# A nanobody on the sheet of a ubiquitin-like domain

The target is a ubiquitin-like domain-containing protein from land plants. The nanobody covers a face of its β-sheet and the adjoining loops, where exposed hydrophobic side chains are bordered by lysines and arginines.

Target: MAMYIRVKRDKATYFIQCDPTEKVLEIKQKLHVLIDKPVNDQRLFLMPNGEVLDDSKSLADQKVENDAVVALTLRKG

Starting nanobody: QVQLVESGGGLVQVGGSLRLSCVVSGSDFEDSIMGWYRQAPGKRREMVADIFSSGFTLYAGSVKGRFTISRDNAKKTSYLQMNNVKPEDTGVYYCRLLESDKYWGQGTQVTVSS

Computed backbone of the complex, before any changes:
């Protein structure tokens, strides 16, 4: 079942096509390709509550729904 | 190190207004998400509002239209303007920063009296 999430960083929004069974790591790998930021530098938070998304769990397991807002921040240094 | 300091809490009458401030130090504040949360006695901490560095905002349904979150990036400060307050708005209000990690302030008490 296809879905989309809205990954927001600064002033940019990336619409990421995905499947609920995908792990968050796979989302980070798509972002690596799209914005050239390594997976290990990425932190993803499910908004509005700011829950940290676990790389090893699926979107569905973490209650990430279609059209969800996901904040992306990057490790510094 | 990152520190968040809330201020502006206090006693406010039902229907009144109060403005909370959160000053951030130890962070460049850019590319960050600020938020305000609250916790009433015996209840779980709940989201109130979020604001992205871009100005994009999210609000809990219970405060939409009454509260306004804002930020001043030059001052590394977030504000929560609370208007038309209700008794259920009573609680400890915490600011929160999402950057490289999640950081919390110490909280400021807001008490709404009749």
């Amino acid at each position: 079942m296809a879905m989309y999430i809205r990954v927001k960083r600064d002033k940019a929004t990336y619409f990421i096509q995905c499947d609920p069974t995908e792990k968050v790591l796979e989302i980070k790998q798509k972002l690596h390709v799209l914005i050239d930021k390594p997976v290990n530098d990425q932190r993803l938070f499910l908004m509005p509550n700011g829950e940290v998304l676990d790389d090893s769990k699926s979107l569905a397991d973490q209650k990430v729904e279609n059209d969800a807002v996901v904040a992306l921040t990057l490790r510094k240094g | 190190q990152v520190q968040l300091v809330e201020s502006g809490g206090g006693l406010v009458q039902v229907g009144g207004s109060l403005r909370l401030s959160c000053v951030v130090s130890g962070s460049d504040f850019e590319d960050s998400i600020m938020g305000w949360y609250r916790q009433a006695p015996g209840k779980r901490r709940e989201m109130v509002a979020d604001i992205f560095s871009s100005g994009f905002t999210l609000y809990a349904g219970s405060v939409k239209g009454r509260f306004t979150i804002s930020r001043d990036n030059a001052k590394k400060t977030s504000y929560l303007q609370m208007n038309n307050v209700k008794p259920e708005d009573t609680g400890v209000y915490y600011c929160r920063l999402l950057e490289s990690d999640k950081y919390w302030g110490q909280g400021t008490q807001v008490t709404v009296s009749s």

All structures and effects on binding here are computed, not measured. Residues are numbered sequentially along each chain, without antibody numbering. Each mutant is built from the running best and compared with it.

## CDR2 and CDR3 along the sheet

Problem: What does S54E, in the binder's CDR2 loop, do to predicted binding?

Solution: It is computed to be favorable. Ser54 only rests against target Lys11, whereas glutamate keeps that contact, reaches Asp10 and forms a salt bridge with Lys8. The charge pairing probably outweighs the loss of a hydrogen bond from binder Ser53 to target Asp10. This mutant becomes the running best.

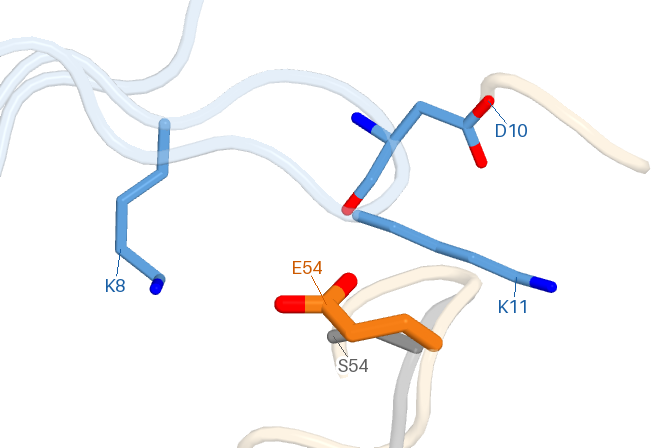
S54E beside target Lys8, Asp10 and Lys11, with the old side chain gray, the new one orange and target residues blue. The close-ups each come from a single predicted structure, whose polar contacts are dashed; a bond that most other predictions lack is treated as absent in the text.

Problem: How does L58M in CDR2 fare together with E99S and S100D in CDR3?

Solution: The trio is computed to be favorable and is carried forward. Leu58 touches target Pro48, while the longer, flexible methionine also reaches hydrophobic Met47 and Val69. Position 99 keeps its backbone hydrogen bond to target Thr73, and Asp100 makes one to Arg43, which Ser100 only grazes. Any of the three mutations could be responsible.

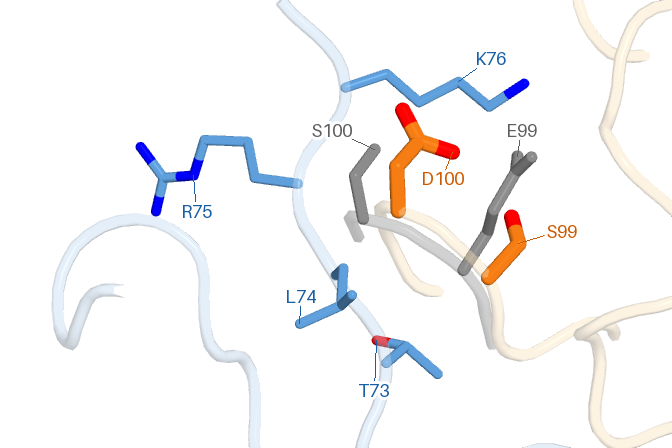
S100D and E99S near target Thr73, Leu74, Arg75 and Lys76.

Problem: What follows from rewriting CDR3 with S99D, D100P and D101G?

Solution: The result is computed to be strongly unfavorable, and no reliable pose emerges. The original residues make backbone hydrogen bonds to target Thr73 and Arg43, plus a salt bridge from Asp101 to Arg43. Proline restricts a backbone and glycine loosens it, so the loop may lose the shape these bonds need.

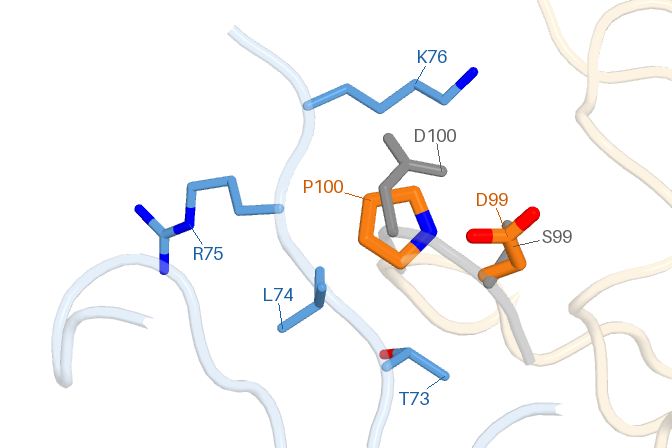
D100P and S99D overlaid on the earlier pose, by target Thr73, Leu74, Arg75 and Lys76.

Problem: What about F56A in CDR2 with L98I and S99R in CDR3?

Solution: This mutant is computed to be highly unfavorable. Alanine gives up the ring's contact with target Lys8 and touches Asp10 instead. Ile98 keeps target Phe45 but trades Met47 for Gly50. Arg99 loses the bond to target Thr73 and brings positive charge near Arg43. Poorer packing and repulsion may both contribute, despite a new salt bridge from binder Lys102 to target Glu51.

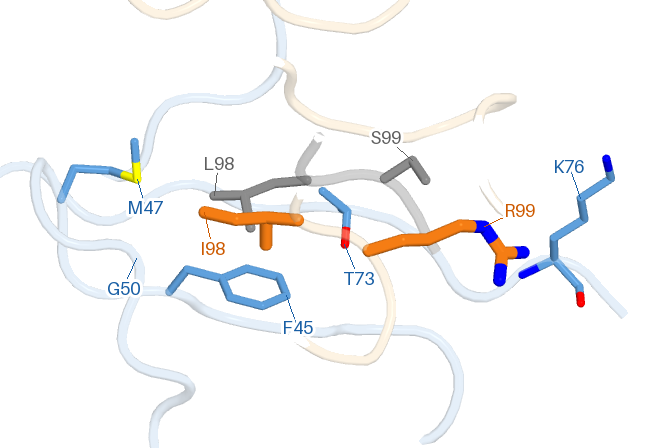
L98I and S99R with target Phe45, Met47, Gly50, Thr73 and Lys76.

Problem: Does the interface accept D50E in CDR2 with S99T and D100N in CDR3?

Solution: These conservative mutations are computed to be unfavorable. Glu50 adds target Pro48 to its contact with Met47, and Asn100 adds a hydrogen bond to Thr73. However, Thr99 loses its backbone bond to Thr73, and binder Ile33, Phe52 and Leu98 lose hydrophobic contacts, suggesting a disturbed fit.

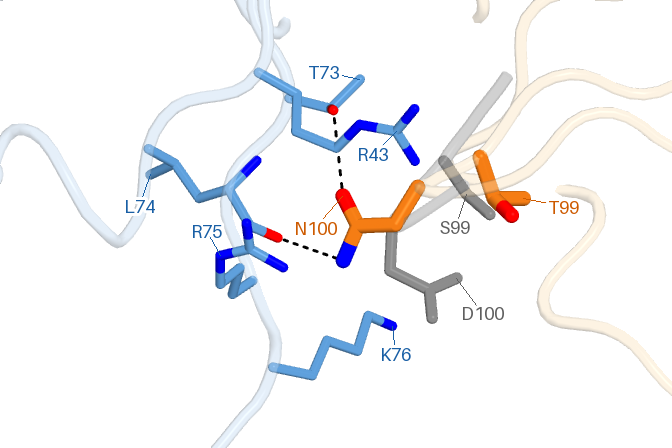
D100N and S99T near target Arg43, Thr73, Arg75 and Lys76.

Problem: How do D50F and F52L in CDR2 combine with L98Y in CDR3?

Solution: The combination is computed to be very unfavorable, with no dependable pose. All three original residues touch target Met47, while Phe52 also covers Lys8 and Ala71, and Leu98 meets Phe45. New rings may crowd this patch, and leucine may cover less of it than Phe52 does.

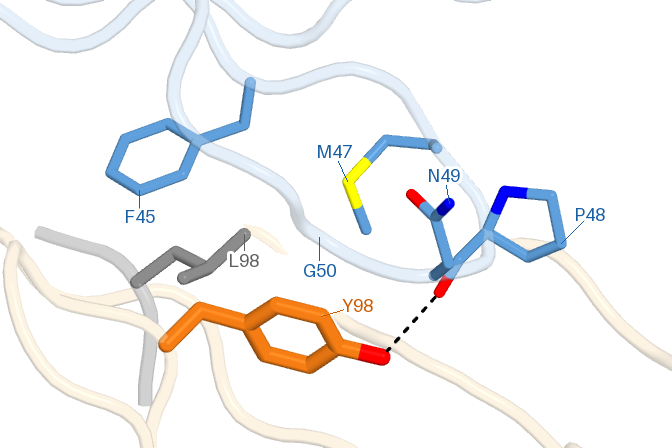
L98Y beside target Phe45, Met47, Pro48, Asn49 and Gly50.

## CDR1 and the surroundings of target Met47

Problem: What happens with D31S and I33V in CDR1 plus K102P in CDR3?

Solution: Together they are computed to be favorable, giving a new running best. In the preceding design, Asp31 lies near the like-charged target Asp10, which neutral serine can touch without repulsion. Pro102 exchanges lysine's hydrogen bond to the backbone of target Gly50 for packing against Phe45. Either could explain the gain, although the smaller Val33 and binder Phe52 both loosen their hold on target Ala71.

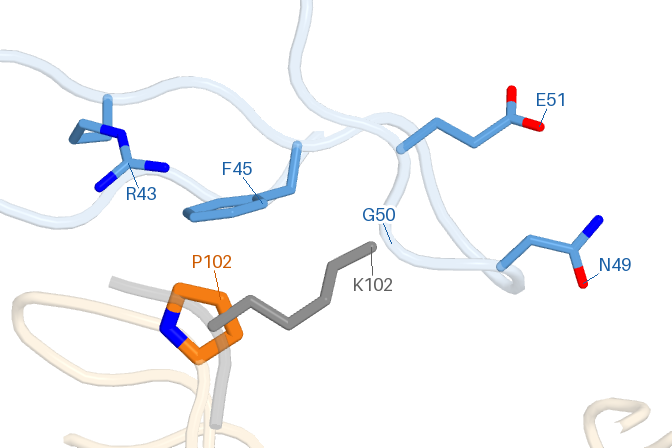
K102P among target Arg43, Phe45, Asn49, Gly50 and Glu51.

Problem: What is the effect of D50T alone in CDR2?

Solution: It is computed to be about neutral and is not kept. Threonine lies against target Met47 as aspartate does, so the charge seems unnecessary. Elsewhere, a hydrogen bond from binder Tyr37 to the target backbone disappears and one from Arg96 appears.

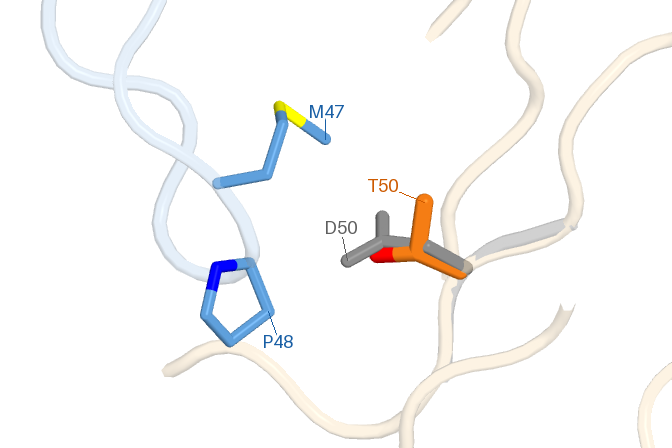
D50T next to target Met47 and Pro48.

Problem: How does restoring isoleucine in CDR1 with V33I fare alongside L98I and D101K in CDR3?

Solution: The mutant is computed to be strongly unfavorable. Position 33 remains marginal, and Ile98 touches target Phe45 and Met47 as leucine does. The clearest change is that Lys101 cannot form aspartate's salt bridge with target Arg43. Charge reversal may hurt, but so may isoleucine's different shape at 98.

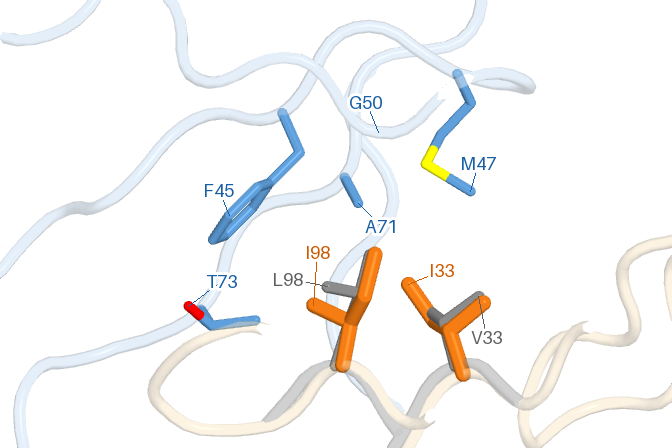
L98I and V33I with target Phe45, Met47, Gly50, Ala71 and Thr73.

Problem: What does a ring bring to CDR1 through S31Y?

Solution: Its computed effect is negligible, so Ser31 stays. Tyrosine leans on target Asp10 just as serine does, with some contacts gained and others lost elsewhere. This position seems to accept small or large uncharged side chains.

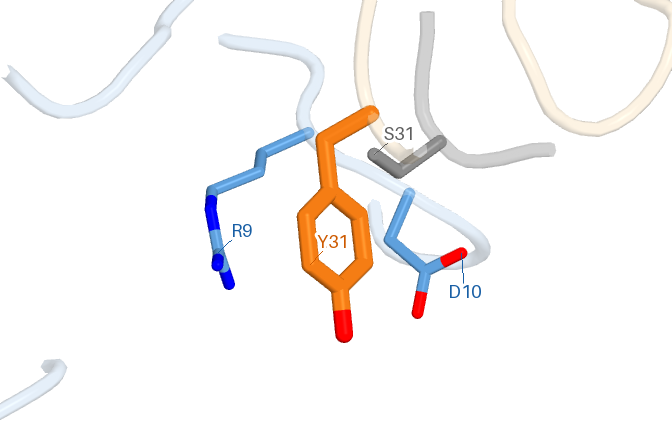
S31Y near target Arg9 and Asp10.

Problem: Does R96K, at the base of CDR3, matter?

Solution: The swap is computed to be favorable and joins the running best. Both side chains merely skim the target around Asn49 and Gly50, so direct contacts do not explain the gain. Binder Asp100 acquires a backbone hydrogen bond to target Thr73 while Leu98 leaves Met47, which may reflect CDR3 settling differently.

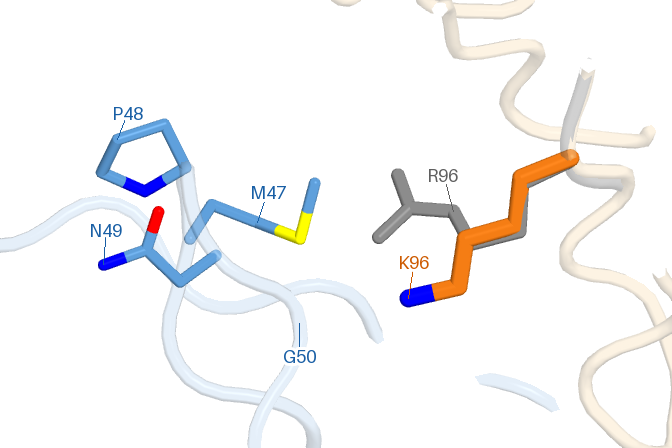
R96K facing target Met47, Pro48, Asn49 and Gly50.

## The charged rim and the three loops

Problem: How does CDR1 respond to S27Y, E30D and S32G?

Solution: The set is computed to be unfavorable. Tyr27 reaches target Lys76, which serine does not, while position 30 still only brushes Asp10 and position 32 has no lasting contact. Binder Asp100 loses its backbone bond to target Thr73, but the contacts offer no firm explanation.

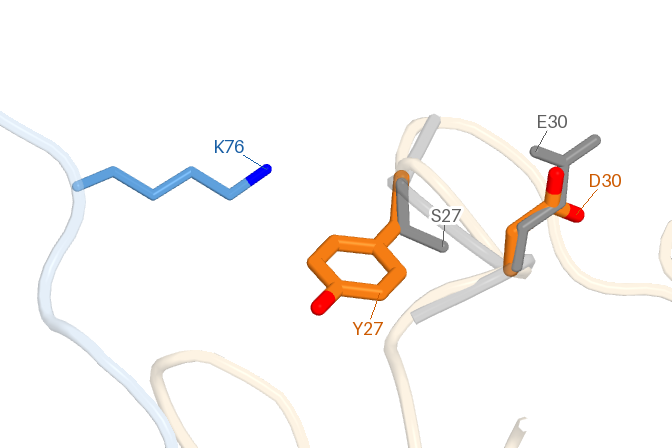
E30D and S27Y, with target Lys76.

Problem: What comes of trimming a CDR3 side chain with D101A?

Solution: The mutation is computed to be roughly neutral and is not adopted. Alanine forfeits the salt bridge to target Arg43 and hardly reaches Phase45's edge of the patch. Binder Glu54 also loses its bridge to target Lys8, while Phe52 regains Ala71 and Lys96 bonds to the backbone of Asn49. The Asp101 bridge thus appears dispensable, and its loss alone is unlikely to explain the earlier D101G and D101K mutants.

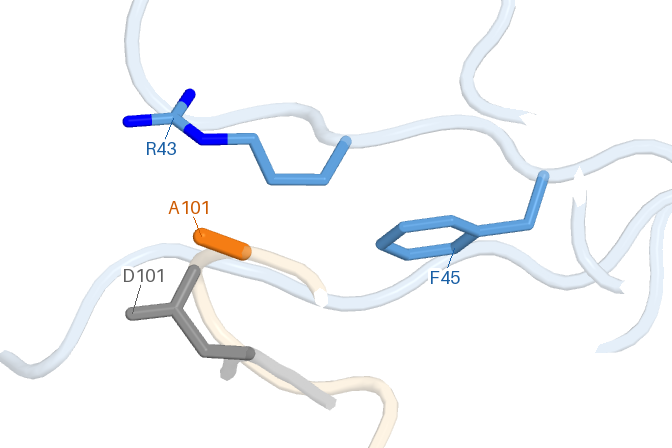
D101A beside target Arg43 and Phe45.

Problem: What if S27Y and E30D in CDR1 accompany F56S in CDR2?

Solution: This mutant is computed to be highly unfavorable. Neither CDR1 position holds a steady contact. Phe56 covers target Lys8 and Val69, whereas serine scarcely reaches Lys8. CDR3 also loses its backbone bonds to target Thr73 and its proline contact with Phe45. New salt bridges from binder Asp100 to target Arg43 and Arg75 apparently cannot compensate.

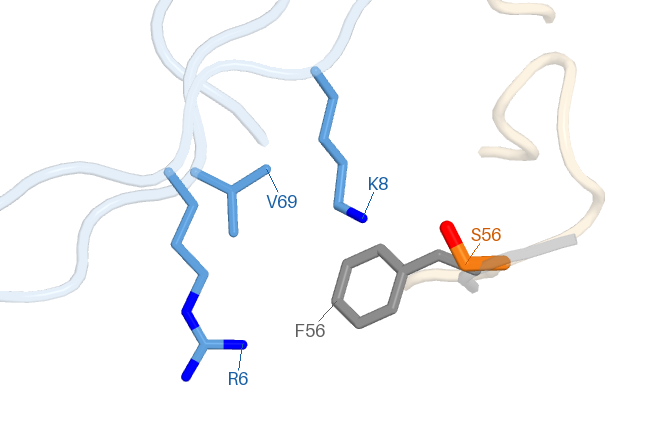
F56S near target Arg6, Lys8 and Val69.

Problem: How do hydrophobic mutations fare, with D50F in CDR2 and L98F and D101I in CDR3?

Solution: They are computed to be very unfavorable, leaving no trustworthy pose. The replaced residues meet target Met47, Phe45 and Arg43, respectively. Since position 101 tolerates losing its charge, crowding by the rings at 50 and 98 is a plausible cause, though neither is tested alone.

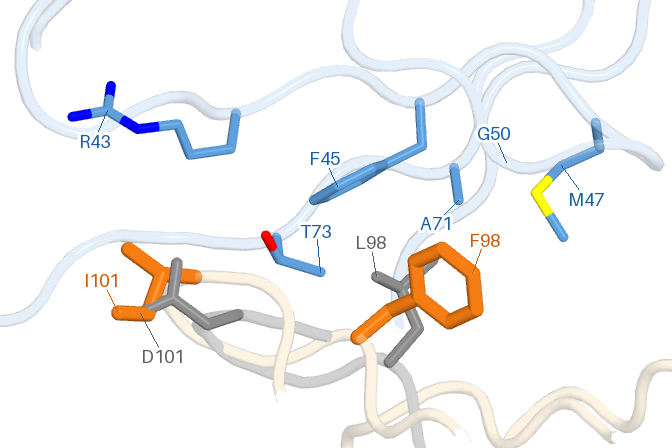
L98F and D101I with target Arg43, Phe45, Met47, Ala71 and Thr73.

Problem: What does F56S do on its own in CDR2?

Solution: It is computed to be unfavorable. Serine cannot replace the ring's packing against target Val69 and Lys8, whose long side chain offers a hydrocarbon surface. The penalty is smaller than with S27Y and E30D included, suggesting that this pair carries a cost of its own.

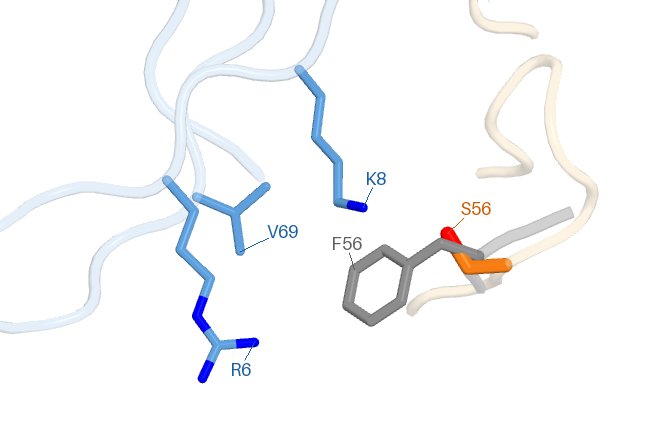
F56S alone, with target Arg6, Lys8 and Val69.

Problem: What results from S53R and E54Y in CDR2 with L98R in CDR3?

Solution: The outcome is computed to be strongly unfavorable, and the pose becomes uncertain. In the running best, Ser53 fits against target Asp10 and Lys11, Glu54 pairs with Lys8, and Leu98 lies on Phase45. The mutant removes an acid and adds positive charges facing a surface already rich in them, one at a hydrophobic contact, which probably suits it poorly.

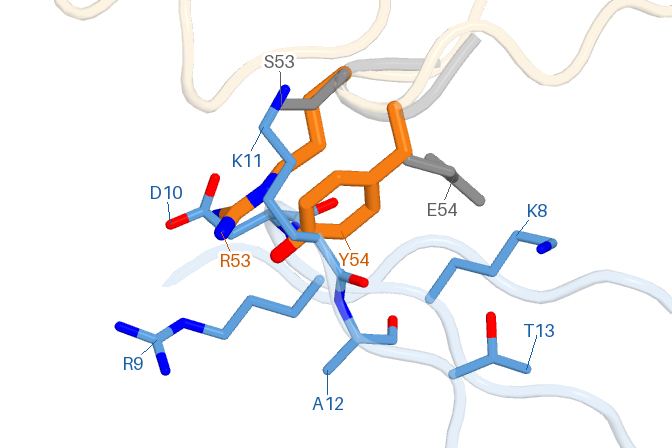
E54Y and S53R overlaid on the earlier pose, by target Lys8, Arg9, Asp10 and Lys11.

Problem: What does S32G do by itself in CDR1?

Solution: It is computed to make little difference and is not retained. Neither residue holds on to the target. Binder Leu98 regains target Met47, and Asp100 loses its bond to Thr73. That bond's loss therefore need not be costly, and the earlier CDR1 penalty more likely involves S27Y and E30D.

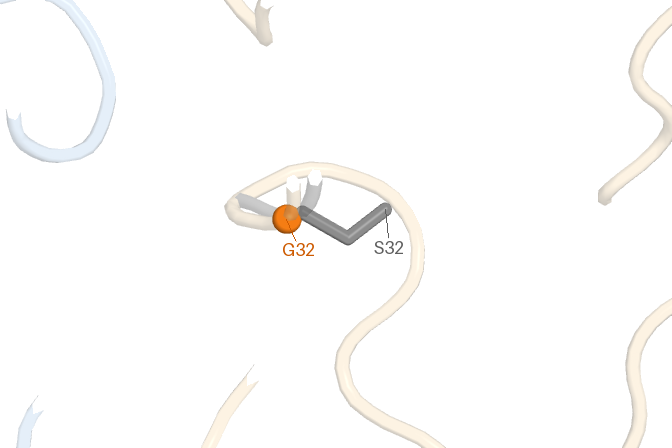
S32G, with no target residue close enough to be drawn.

## The whole interface

The best design carries D31S, I33V, S54E, L58M, R96K, E99S, S100D and K102P. It is computed to be far more favorable than the start, with a confidently predicted interface.

Final nanobody: QVQLVESGGGLVQVGGSLRLSCVVSGSDFESSVMGWYRQAPGKRREMVADIFSEGFTMYAGSVKGRFTISRDNAKKTSYLQMNNVKPEDTGVYYCKLLSDDPYWGQGTQVTVSS

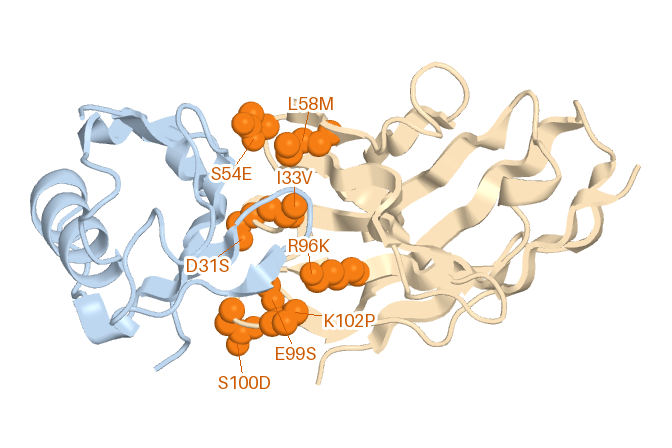
The final complex, with the target pale blue, the binder pale orange and side chains that differ from the start as orange spheres.

The predictions favor hydrophobic coverage of target Phe45, Met47, Pro48 and Val69. Binder Phe52, Phe56, Met58, Leu98 and Pro102 supply it, while framework Tyr37 bonds to the backbone of target Pro48 and Asn49. Single mutations support a ring at binder position 56, glutamate at 54 facing target Lys8, and lysine over arginine at 96. Ser99 and Asp100 hold the CDR3 backbone against target Thr73, and an uncharged residue at 31 appears to suit target Asp10. Position 50 accepts threonine, and 101 accepts alanine.

The predictions disfavor shrinking binder Phe56. On weaker evidence from combined mutations, they also disfavor rings at 50, any tested replacement of Leu98, backbone disruption across 99 to 101, and added positive charge near target Arg43 or the lysines facing CDR2.